# A Nanobody Against a UPF0102 Protein, Worked Change by Change

Target, UPF0102 protein KGQ79_01035 from Pseudomonadota: MANSAYPHIAPRGNPIAPARAGKAKRRQAETLGRRAEDEVAALLRGKGYRILAVRLKTGGGEIDIVAADRQCLVFVEVKARPSFSEAAYAVSARQQARLIQSASIALAQNESWARPDIRFDVALVTAGGIQFIENAICIN

Binder, the starting nanobody: EVQLVESGGGLVQAGGSLRLSCVASGIINSLQFMAWYRQPPGNERDWVATILGDFGLWADSVKGRFTVSRDNAKNTLYLQMNSLEPEDTATYYCWDRLNKIWGQGTLVTVSS

Co-folded model of the target and the binder:
């Protein structure tokens, strides 16, 4: 007979109604997040990088953007936040290890991406624009 | 607190081999994002290799002649240098990319 009768997992029954301030802010954040990676990729192209992948899935986790020029391969974490602060782009030691593992797997699967330099950056996306923090996972 | 110490340098004839060691102490990371650089006499420091997890990449000038291995139990990164040429003469440094710590270097001299 019917499996669990009636539920599909309903798609979120409708887009969250904009009648509430919390929902409006969440919808704005979702819209910003949805477009943040595209905007970051466009800025990277404008800086002379070639975009090699967006939202690359690896066995060690997902990498938001992989980009390169002739000298550097850059793994970019895109963070959407209300405002700039050092806490907004901090990366814990555990997350650093996972990012390194994911990048290592990505390179093993895509050896042609290798460059003399490898960098891990954060692109911080706020209402005021996009800031790149180069070498954001380097401790010290 | 974290220190890197290179060793294994010395004088070798062209065509010979050497193995360099980079020993880490004051362990914070497991040598997961490392590089080798070299500085020829009177010149600037040149990149030799980068090690990211289990992946390694190499400068064209050393590709096929140099390899890297790691012994995590000893907190040691090795640089195996084969088919050495006089142009490989340099002080060799290891560099921890996460902690931003350089080793003090070990001198390699390749004579003809």
């Amino acid at each position: 007979m019917a499996n669990s009768a009636y539920p599909h997992i309903a798609p979120r029954g409708n887009p969250i109604a904009p009648a509430r301030a919390g929902k409006a802010k969440r919808r704005q954040a979702e819209t910003l997040g949805r477009r943040a990676e595209d905007e970051v990729a466009a800025l990277l192209r404008g800086k002379g990088y070639r975009i090699l992948a967006v939202r690359l899935k690896t066995g060690g986790g997902e990498i938001d953007i992989v980009a390169a020029d002739r000298q550097c391969l850059v793994f970019v974490e895109v963070k959407a936040r209300p405002s700039f602060s050092e806490a907004a782009y901090a990366v814990s030691a555990r997350q650093q290890a996972r990012l390194i593992q994911s990048a290592s797997i990505a390179l093993a699967q895509n050896e042609s991406w290798a460059r003399p330099d490898i960098r891990f950056d954060v692109a911080l996306v706020t209402a005021g624009g996009i800031q790149f923090i180069e070498n954001a996972i380097c401790i010290n | 607190e974290v220190q890197l110490v290179e060793s294994g340098g010395g004088l070798v004839q062209a065509g010979g081999s050497l193995r360099l060691s980079c020993v880490a102490s004051g362990i914070i990371n497991s040598l997961q994002f490392m590089a080798w650089y070299r500085q020829p006499p009177g010149n600037e420091r040149d990149w030799v290799a980068t090690i990211l997890g289990d992946f390694g990449l190499w400068a064209d000038s050393v590709k096929g002649r140099f390899t890297v291995s790691r012994d995590n139990a000893k907190n040691t990164l090795y640089l195996q240098m084969n088919s050495l040429e006089p142009e490989d003469t340099a002080t060799y440094y290891c560099w921890d990319r996460l902690n931003k710590i350089w080793g003090q270097g070990t001198l390699v001299t390749v004579s003809s």

Residues are numbered sequentially along each chain as shown, not by an antibody scheme. The structures and the effects on binding are all computed, not measured, and any of them may be wrong.

The modelled site on the target combines a helix, a strand and nearby loops. The helix offers I100, A103, S104, L107 and A108. The strand offers D117, I118 and F120, with A114 and P116 in the loop just before it and I137 and C138 in another loop. Most of this surface is nonpolar, with D117 as a negative charge.

The starting nanobody meets it with all three of its variable loops (CDRs) and one framework residue. In CDR1, Q32 lies on I100, and F33 on I118 and F120. Framework W47 covers P116. In CDR2, L52 reaches I100, A103, I118 and F120, F55 sits on L107 and A108, and L57 meets A114; the backbones of L52 and D54 hydrogen-bond to S104. In CDR3, R97 forms a salt bridge with D117 and its side chain hydrogen-bonds to the backbone of I118, L98 nestles against I100 and I137, and K100 rests on C138.

Each mutant below is compared with the reference, the best design so far. The starting nanobody is the first reference.

## 1. L57→G

L57, in CDR2, rests its side chain on A114 of the target. What happens when glycine removes that side chain?

The mutant is predicted to be deleterious, so the reference stays as it is. G57 makes only faint contact with L107 and A114. W47 now reaches R115, but in CDR3 R97 loses its hydrogen bond to the backbone of I118, and L98 leaves I100 and I137. Glycine probably has too little surface to replace what leucine covered.

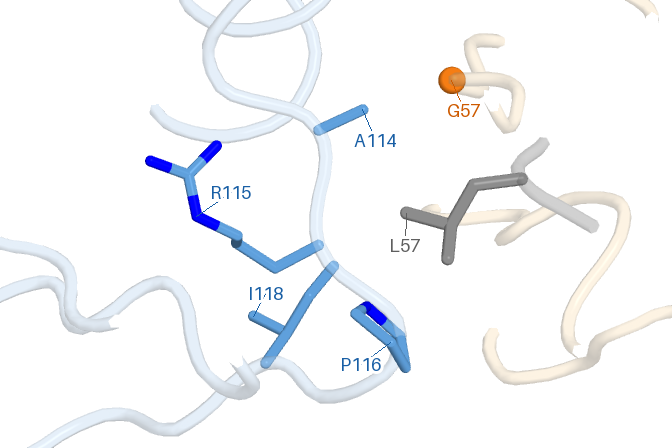
Close-up of L57→G, with the old side chain in gray, the new one in orange and target residues A114, R115, P116 and I118 in blue. Dashes in these pictures mark polar contacts in a single prediction; the description keeps to bonds found in a majority of the models.

## 2. R97→E + L98→H

These CDR3 neighbours do different jobs: R97 pairs with D117 and the backbone of I118, while L98 packs against I100 and I137. Can glutamate and histidine take over?

The prediction says no, by a wide margin: the pair is strongly damaging, and the reference is kept. The model gives no reliable placement for this mutant, so its new contacts cannot be read. A likely factor is charge, since E97 would bring a negative group towards the negative D117. The two changes were made together, so their shares remain unknown.

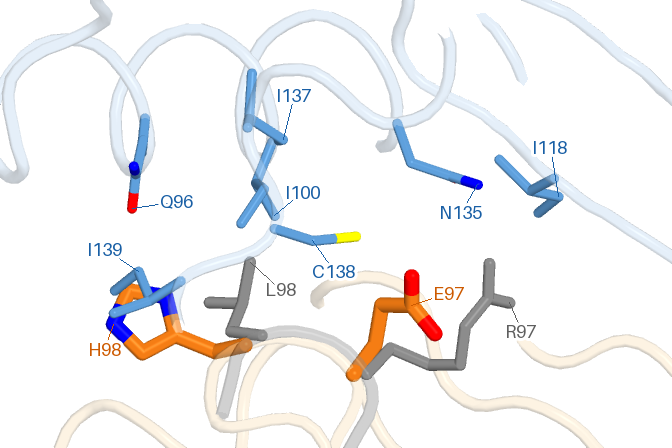
Close-up of R97→E + L98→H, the mutant laid onto the earlier design's pose, with target residues Q96, I100, I118, N135, I137, C138 and I139.

## 3. L98→Y

Now L98 changes alone, from leucine on I100 and I137 to tyrosine, which is larger, aromatic and has a polar hydroxyl. How does the mutant compare?

It comes out behind in the prediction, and L98 remains in the reference. Y98 gains a hydrogen bond to Q96 and touches Q96, I137, C138 and I139, with a backbone-to-backbone hydrogen bond to I139 as well. What it gives up is I100. The longer contact list does not explain the result; perhaps the bulkier side chain simply fits this nonpolar spot less well.

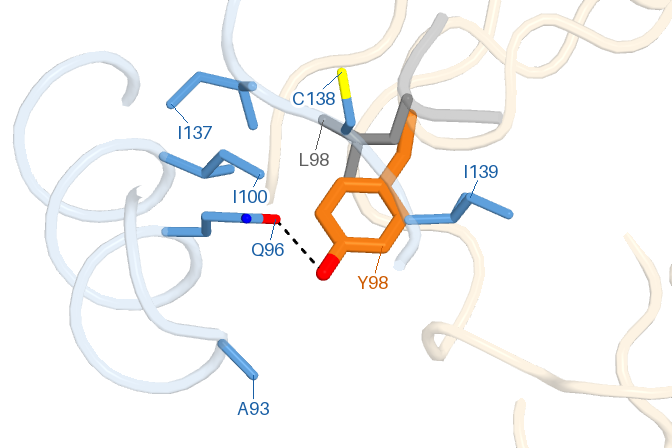
Close-up of L98→Y, the old binder laid onto the new pose, with target residues A93, Q96, I100, I137, C138 and I139.

## 4. K100→A

K100, also in CDR3, lays its long, positively charged side chain on C138. What does cutting it back to alanine do?

This mutant is predicted to be beneficial and becomes the new reference, so A100 is carried forward. A100 has no lasting contact with the target, which means the gain does not come from a new interaction at this position. One plausible reason is that a charged group beside the nonpolar C138 costs more than its contact returns.

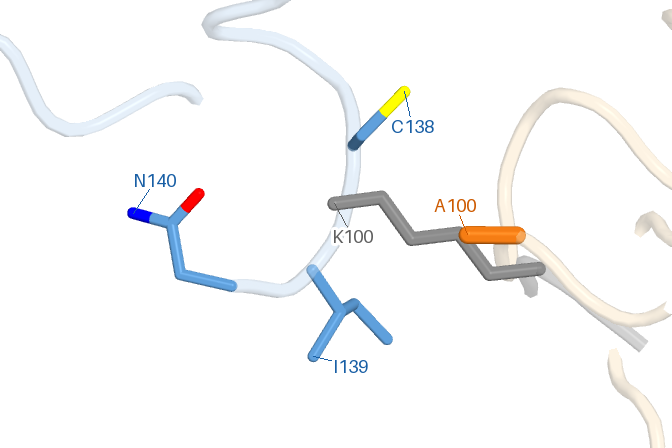
Close-up of K100→A, with target residues C138, I139 and N140.

## 5. L98→Y

With A100 in place, L98 still packs on I100 and I137, and its backbone now hydrogen-bonds to the backbone of I139. Does tyrosine fare differently beside the smaller neighbour?

It is predicted to be strongly deleterious, a larger setback than before, and the reference is unchanged. Y98 again hydrogen-bonds to Q96 and touches Q96 and I100, but its contact with I137 and the backbone link to I139 are gone. The polar bond to Q96 apparently does not make up for the leucine's nonpolar fit.

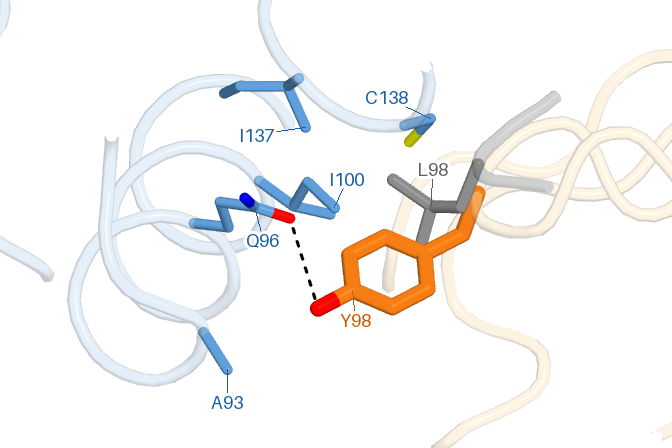
Close-up of L98→Y, with target residues A93, Q96, I100, I137 and C138.

## 6. R97→T + L98→A

R97 holds D117 and the backbone of I118; L98 holds I100 and I137, with its backbone bonded to that of I139. What if both side chains become smaller, and position 97 loses its charge?

The mutant falls far behind in the prediction, and both original residues stay. No dependable pose emerges, so the new contacts are unknown. Threonine cannot form a salt bridge with D117, and alanine offers less nonpolar surface than leucine; either loss, or both, could be responsible.

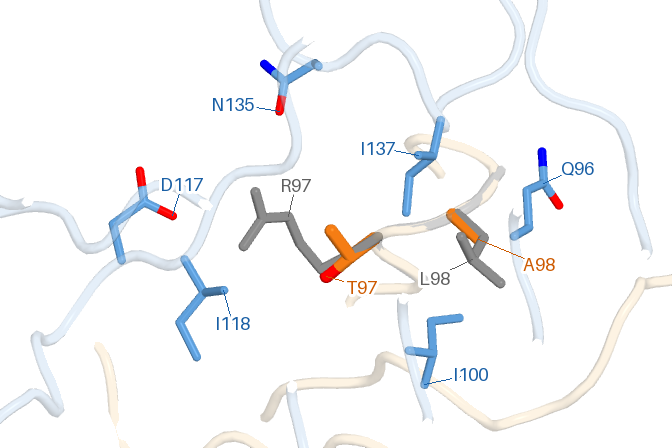
Close-up of R97→T + L98→A, the mutant laid onto the earlier design's pose, with target residues Q96, I100, D117, I118, N135 and I137.

## 7. G53→V

G53, in CDR2, only grazes I100 and S104. Can valine make more of the position?

It is predicted to be damaging, so glycine is retained. V53 does pack on I100, Q101 and S104, yet F55 nearby loses its packing on S104. The added contact seems to be offset elsewhere, possibly because the bulkier side chain crowds the loop.

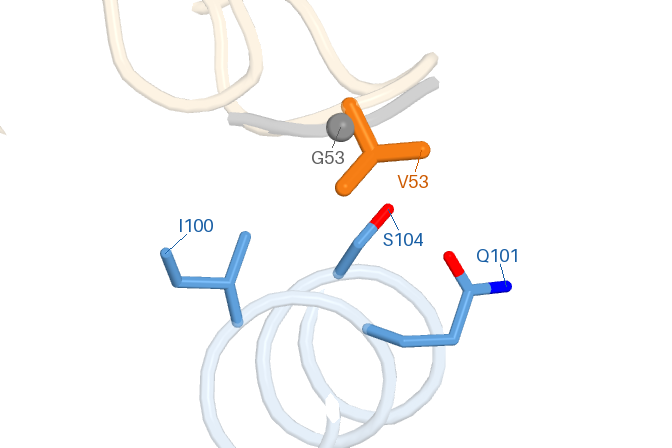
Close-up of G53→V, with target residues I100, Q101 and S104.

## 8. F55→Y + L57→N

In the reference, F55 packs on S104, L107 and A108, and its backbone hydrogen-bonds to S104. L57 packs on A114. What follows when both CDR2 residues become more polar?

The pair is predicted to be advantageous, and the reference now carries Y55 and N57 along with A100. The binder shifts on the target. Y55 packs on S104, L107 and I118, and the N57 side chain hydrogen-bonds to the backbone of R115. T50 gains a hydrogen bond to the backbone of P116 and packs on I118, which L52 also touches. Polar side chains may suit this edge because exposed backbone is available there, but the two changes cannot be credited separately.

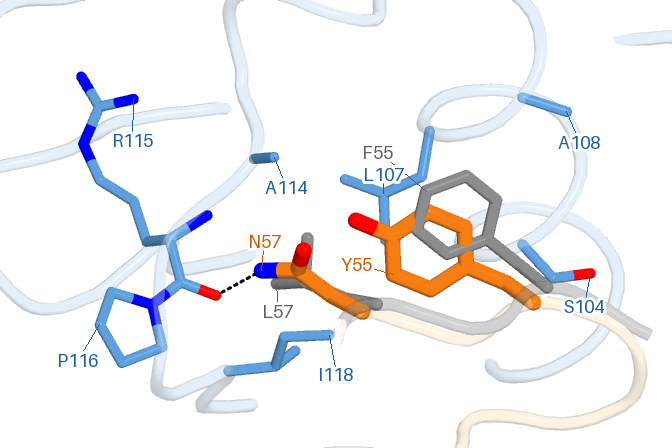
Close-up of F55→Y + L57→N, with target residues S104, L107, A108, A114, R115, P116 and I118.

## 9. L98→Y

The binder's position has shifted, while L98 still packs on I100 and I137. Is tyrosine any better suited here now?

It is predicted to be deleterious, and leucine stays in the reference. Y98 hydrogen-bonds to Q96 and packs on it, and its backbone bonds to that of I139, but neither I100 nor I137 is covered. Losing that nonpolar packing is the likeliest cost.

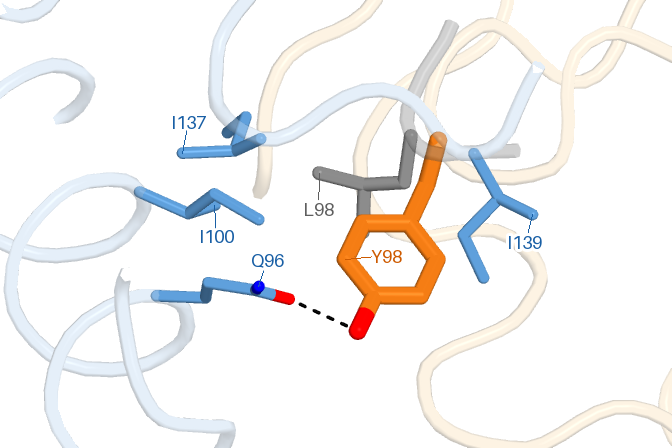
Close-up of L98→Y, with target residues Q96, I100, I137 and I139.

## 10. F33→S + N57→R

F33, in CDR1, covers I118 and F120, while N57 hydrogen-bonds to the backbone of R115. How does the design respond to a small polar residue at 33 and a long charged one at 57?

This mutant is predicted to be strongly damaging, and the reference stands. Its pose is too uncertain for contacts to be assigned. Serine lacks the aromatic surface that covers I118 and F120, and R57 would put a positive charge near that of R115. Which matters more cannot be told from the pair.

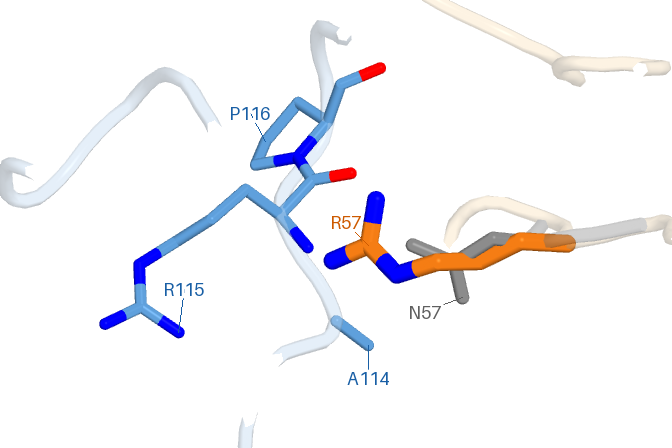
Close-up of N57→R from the paired mutant, laid onto the earlier design's pose, with target residues A114, R115 and P116.

## 11. Q32→L + L98→Y

Q32, in CDR1, hardly meets I100, whereas L98 packs on both I100 and I137. Does a nonpolar residue at 32 work alongside tyrosine at 98?

The pair comes out behind in the prediction, leaving the reference alone. L32 packs on A97 and I100, and Y98 hydrogen-bonds to Q96 while touching I100 and C138. But the pose moves, and W47 and T50 both lose their contacts with P116. That loss may outweigh the gains, though neither change can be blamed on its own.

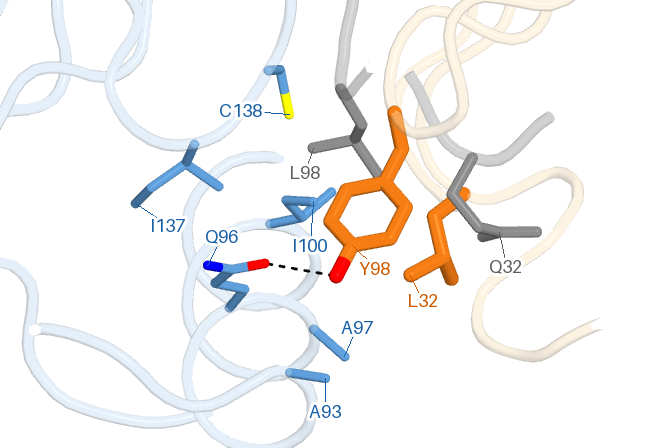
Close-up of Q32→L + L98→Y, with target residues A93, Q96, A97, I100, I137 and C138.

## 12. F33→V + L98→Y

F33 lies on I118 and F120, L98 on I100 and I137. What if the first shrinks to valine while the second grows to tyrosine?

A large drop is predicted, and neither change is kept. In a shifted pose, V33 retains only I118 and Y98 only C138. R97 loses its hydrogen bond to the backbone of I118 and comes close to R119, where like charges would repel. That repulsion may add to the lost packing.

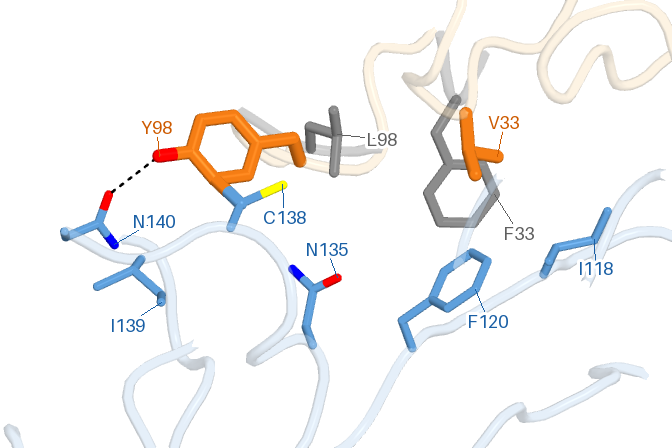
Close-up of F33→V + L98→Y, the old binder laid onto the new pose, with target residues I118, F120, N135, C138, I139 and N140.

## 13. F33→V

Taken alone, what does valine do in place of the phenylalanine on I118 and F120?

The change is predicted to be deleterious, so F33 remains. The pose shifts, V33 packs on I100 instead, and L52 loses its own contact with I100. New contacts appear from I27 to I139, N57 to A114 and R97 to R119. Valine is smaller and not aromatic, which probably leaves F120 poorly covered.

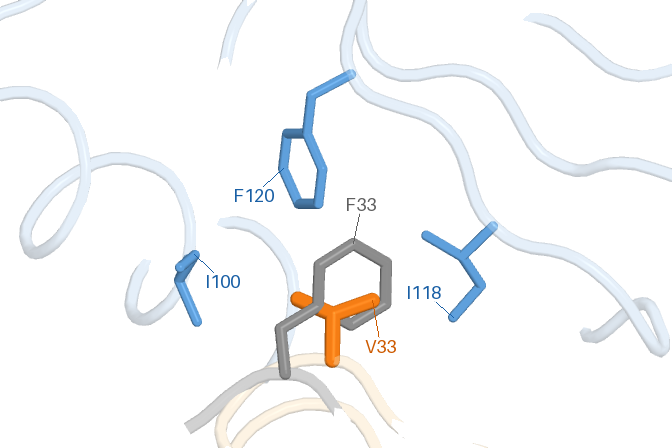
Close-up of F33→V, with target residues I100, I118 and F120.

## 14. G53→V

G53 still only skims I100 in the present reference. Does valine behave differently now that Y55 and N57 are its neighbours in CDR2?

The prediction is neutral: the mutant roughly matches the reference, which is not replaced. The pose shifts, and V53 packs on I100, Q101 and S104. More nonpolar contact evidently need not mean stronger predicted binding, and the contacts do not show what cancels the gain.

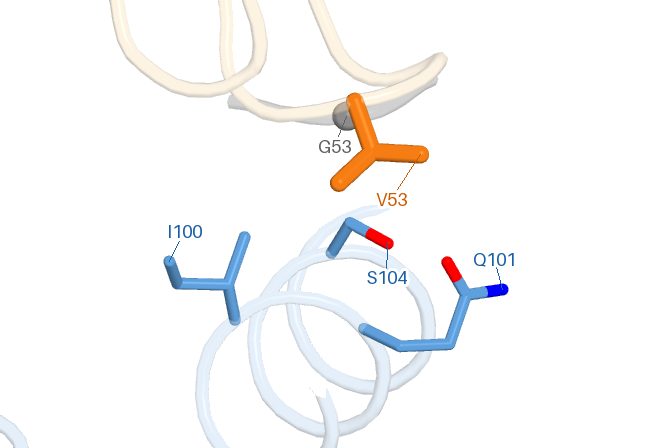
Close-up of G53→V, the old binder laid onto the new pose, with target residues I100, Q101 and S104.

## 15. Q32→L + F33→V

These CDR1 neighbours differ: Q32 scarcely touches I100, while F33 covers I118 and F120. Can leucine at 32 make up for a smaller residue at 33?

The mutant is predicted to be damaging, and the reference holds. L32 packs on A97 and I100, and V33 on I100 and I139, but the pose shifts and W47 and T50 lose P116. As with valine alone, contact with F120 disappears, a probable part of the cost.

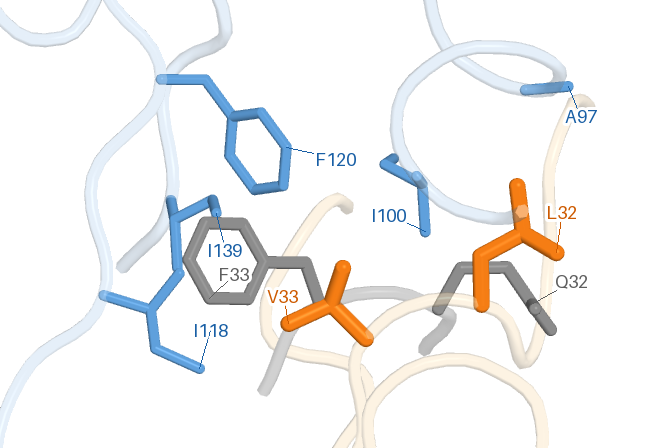
Close-up of Q32→L + F33→V, with target residues A97, I100, I118, F120 and I139.

## 16. Q32→K + L98→Y

Here Q32, with its slight contact to I100, becomes a positively charged lysine, and L98, packed on I100 and I137, becomes tyrosine. How does the pair do?

It is predicted to be strongly deleterious, and the reference carries on unchanged. The pose shifts, K32 still barely reaches I100, and Y98 hydrogen-bonds to Q96 and touches I100 and I139 but not I137. A charge beside nonpolar I100 is unlikely to help, though the pair does not isolate its effect.

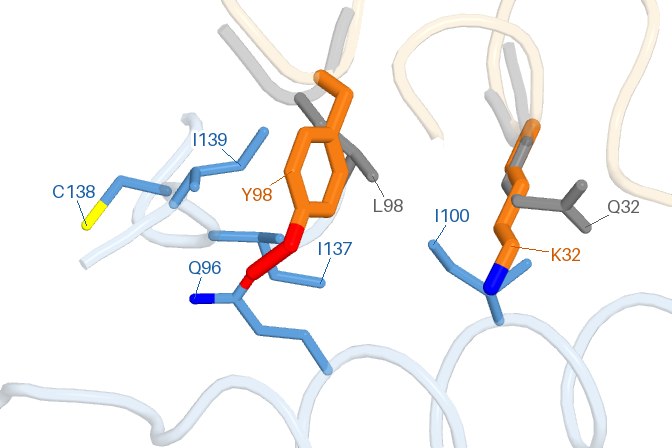
Close-up of Q32→K + L98→Y, with target residues Q96, I100, I137, C138 and I139.

## 17. T50→W + L52→M

In CDR2, T50 hydrogen-bonds to the backbone of P116 and packs on I118, while L52 spans I100, A103, S104, I118 and F120. Do a large aromatic and a flexible methionine serve better?

The pair comes out behind in the prediction and is not adopted. In a shifted pose, W50 packs on L107 and I118 and hydrogen-bonds to the backbones of R115 and P116. M52 keeps A103, I118 and F120 but loses I100 and S104, and W47 loses its hydrogen bond to P116. Tryptophan's bulk may disturb its surroundings, but the two effects are not separated.

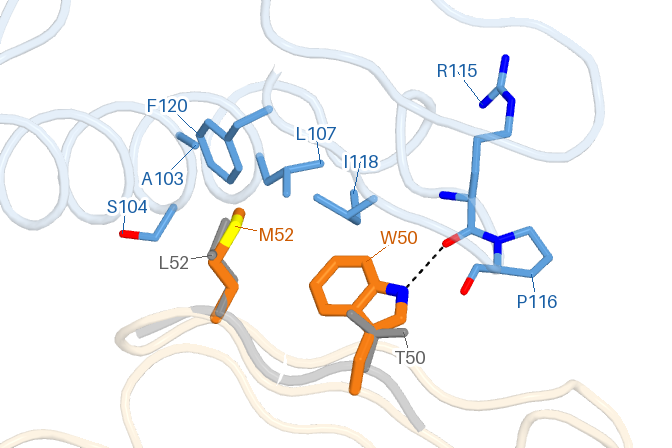
Close-up of T50→W + L52→M, with target residues A103, S104, L107, R115, P116, I118 and F120.

## The design that results

The overall best is the starting nanobody with K100→A, F55→Y and L57→N, predicted to be far better than the start.

Final binder: EVQLVESGGGLVQAGGSLRLSCVASGIINSLQFMAWYRQPPGNERDWVATILGDYGNWADSVKGRFTVSRDNAKNTLYLQMNSLEPEDTATYYCWDRLNAIWGQGTLVTVSS

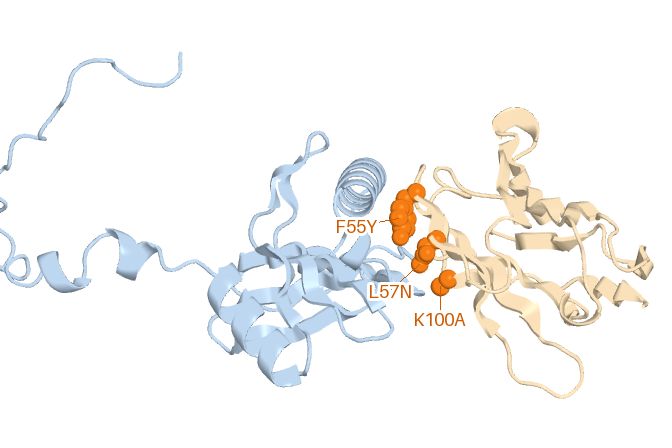
The whole final complex, target in pale blue and binder in pale orange, with the side chains that differ from the start as orange spheres.

## What this target wants from a binder

The predictions favor a nonpolar core with a few well-placed polar contacts. At 98, leucine suits the pocket by I100 and I137: tyrosine falls behind alone in three backgrounds, each time losing at least one of those contacts despite its bond to Q96. At 33, a large aromatic is favored over I118 and F120; valine alone is worse. L52 bridges helix and strand, and W47 covers P116, though L52 was changed only alongside T50, and W47 never.

R97 should probably stay positive to pair with D117; both replacements failed badly, but always with a change at 98. At 57, glycine is too little, while asparagine can reach the backbone of R115. Its benefit is known only together with Y55, and arginine's failure there only together with S33.

What to avoid is a charge that gains nothing, as at 100, where alanine beats lysine, and bulk added merely to lengthen the contact list, as at 53, where valine was first worse and later neutral. Position 32 remains open, since it was never changed alone.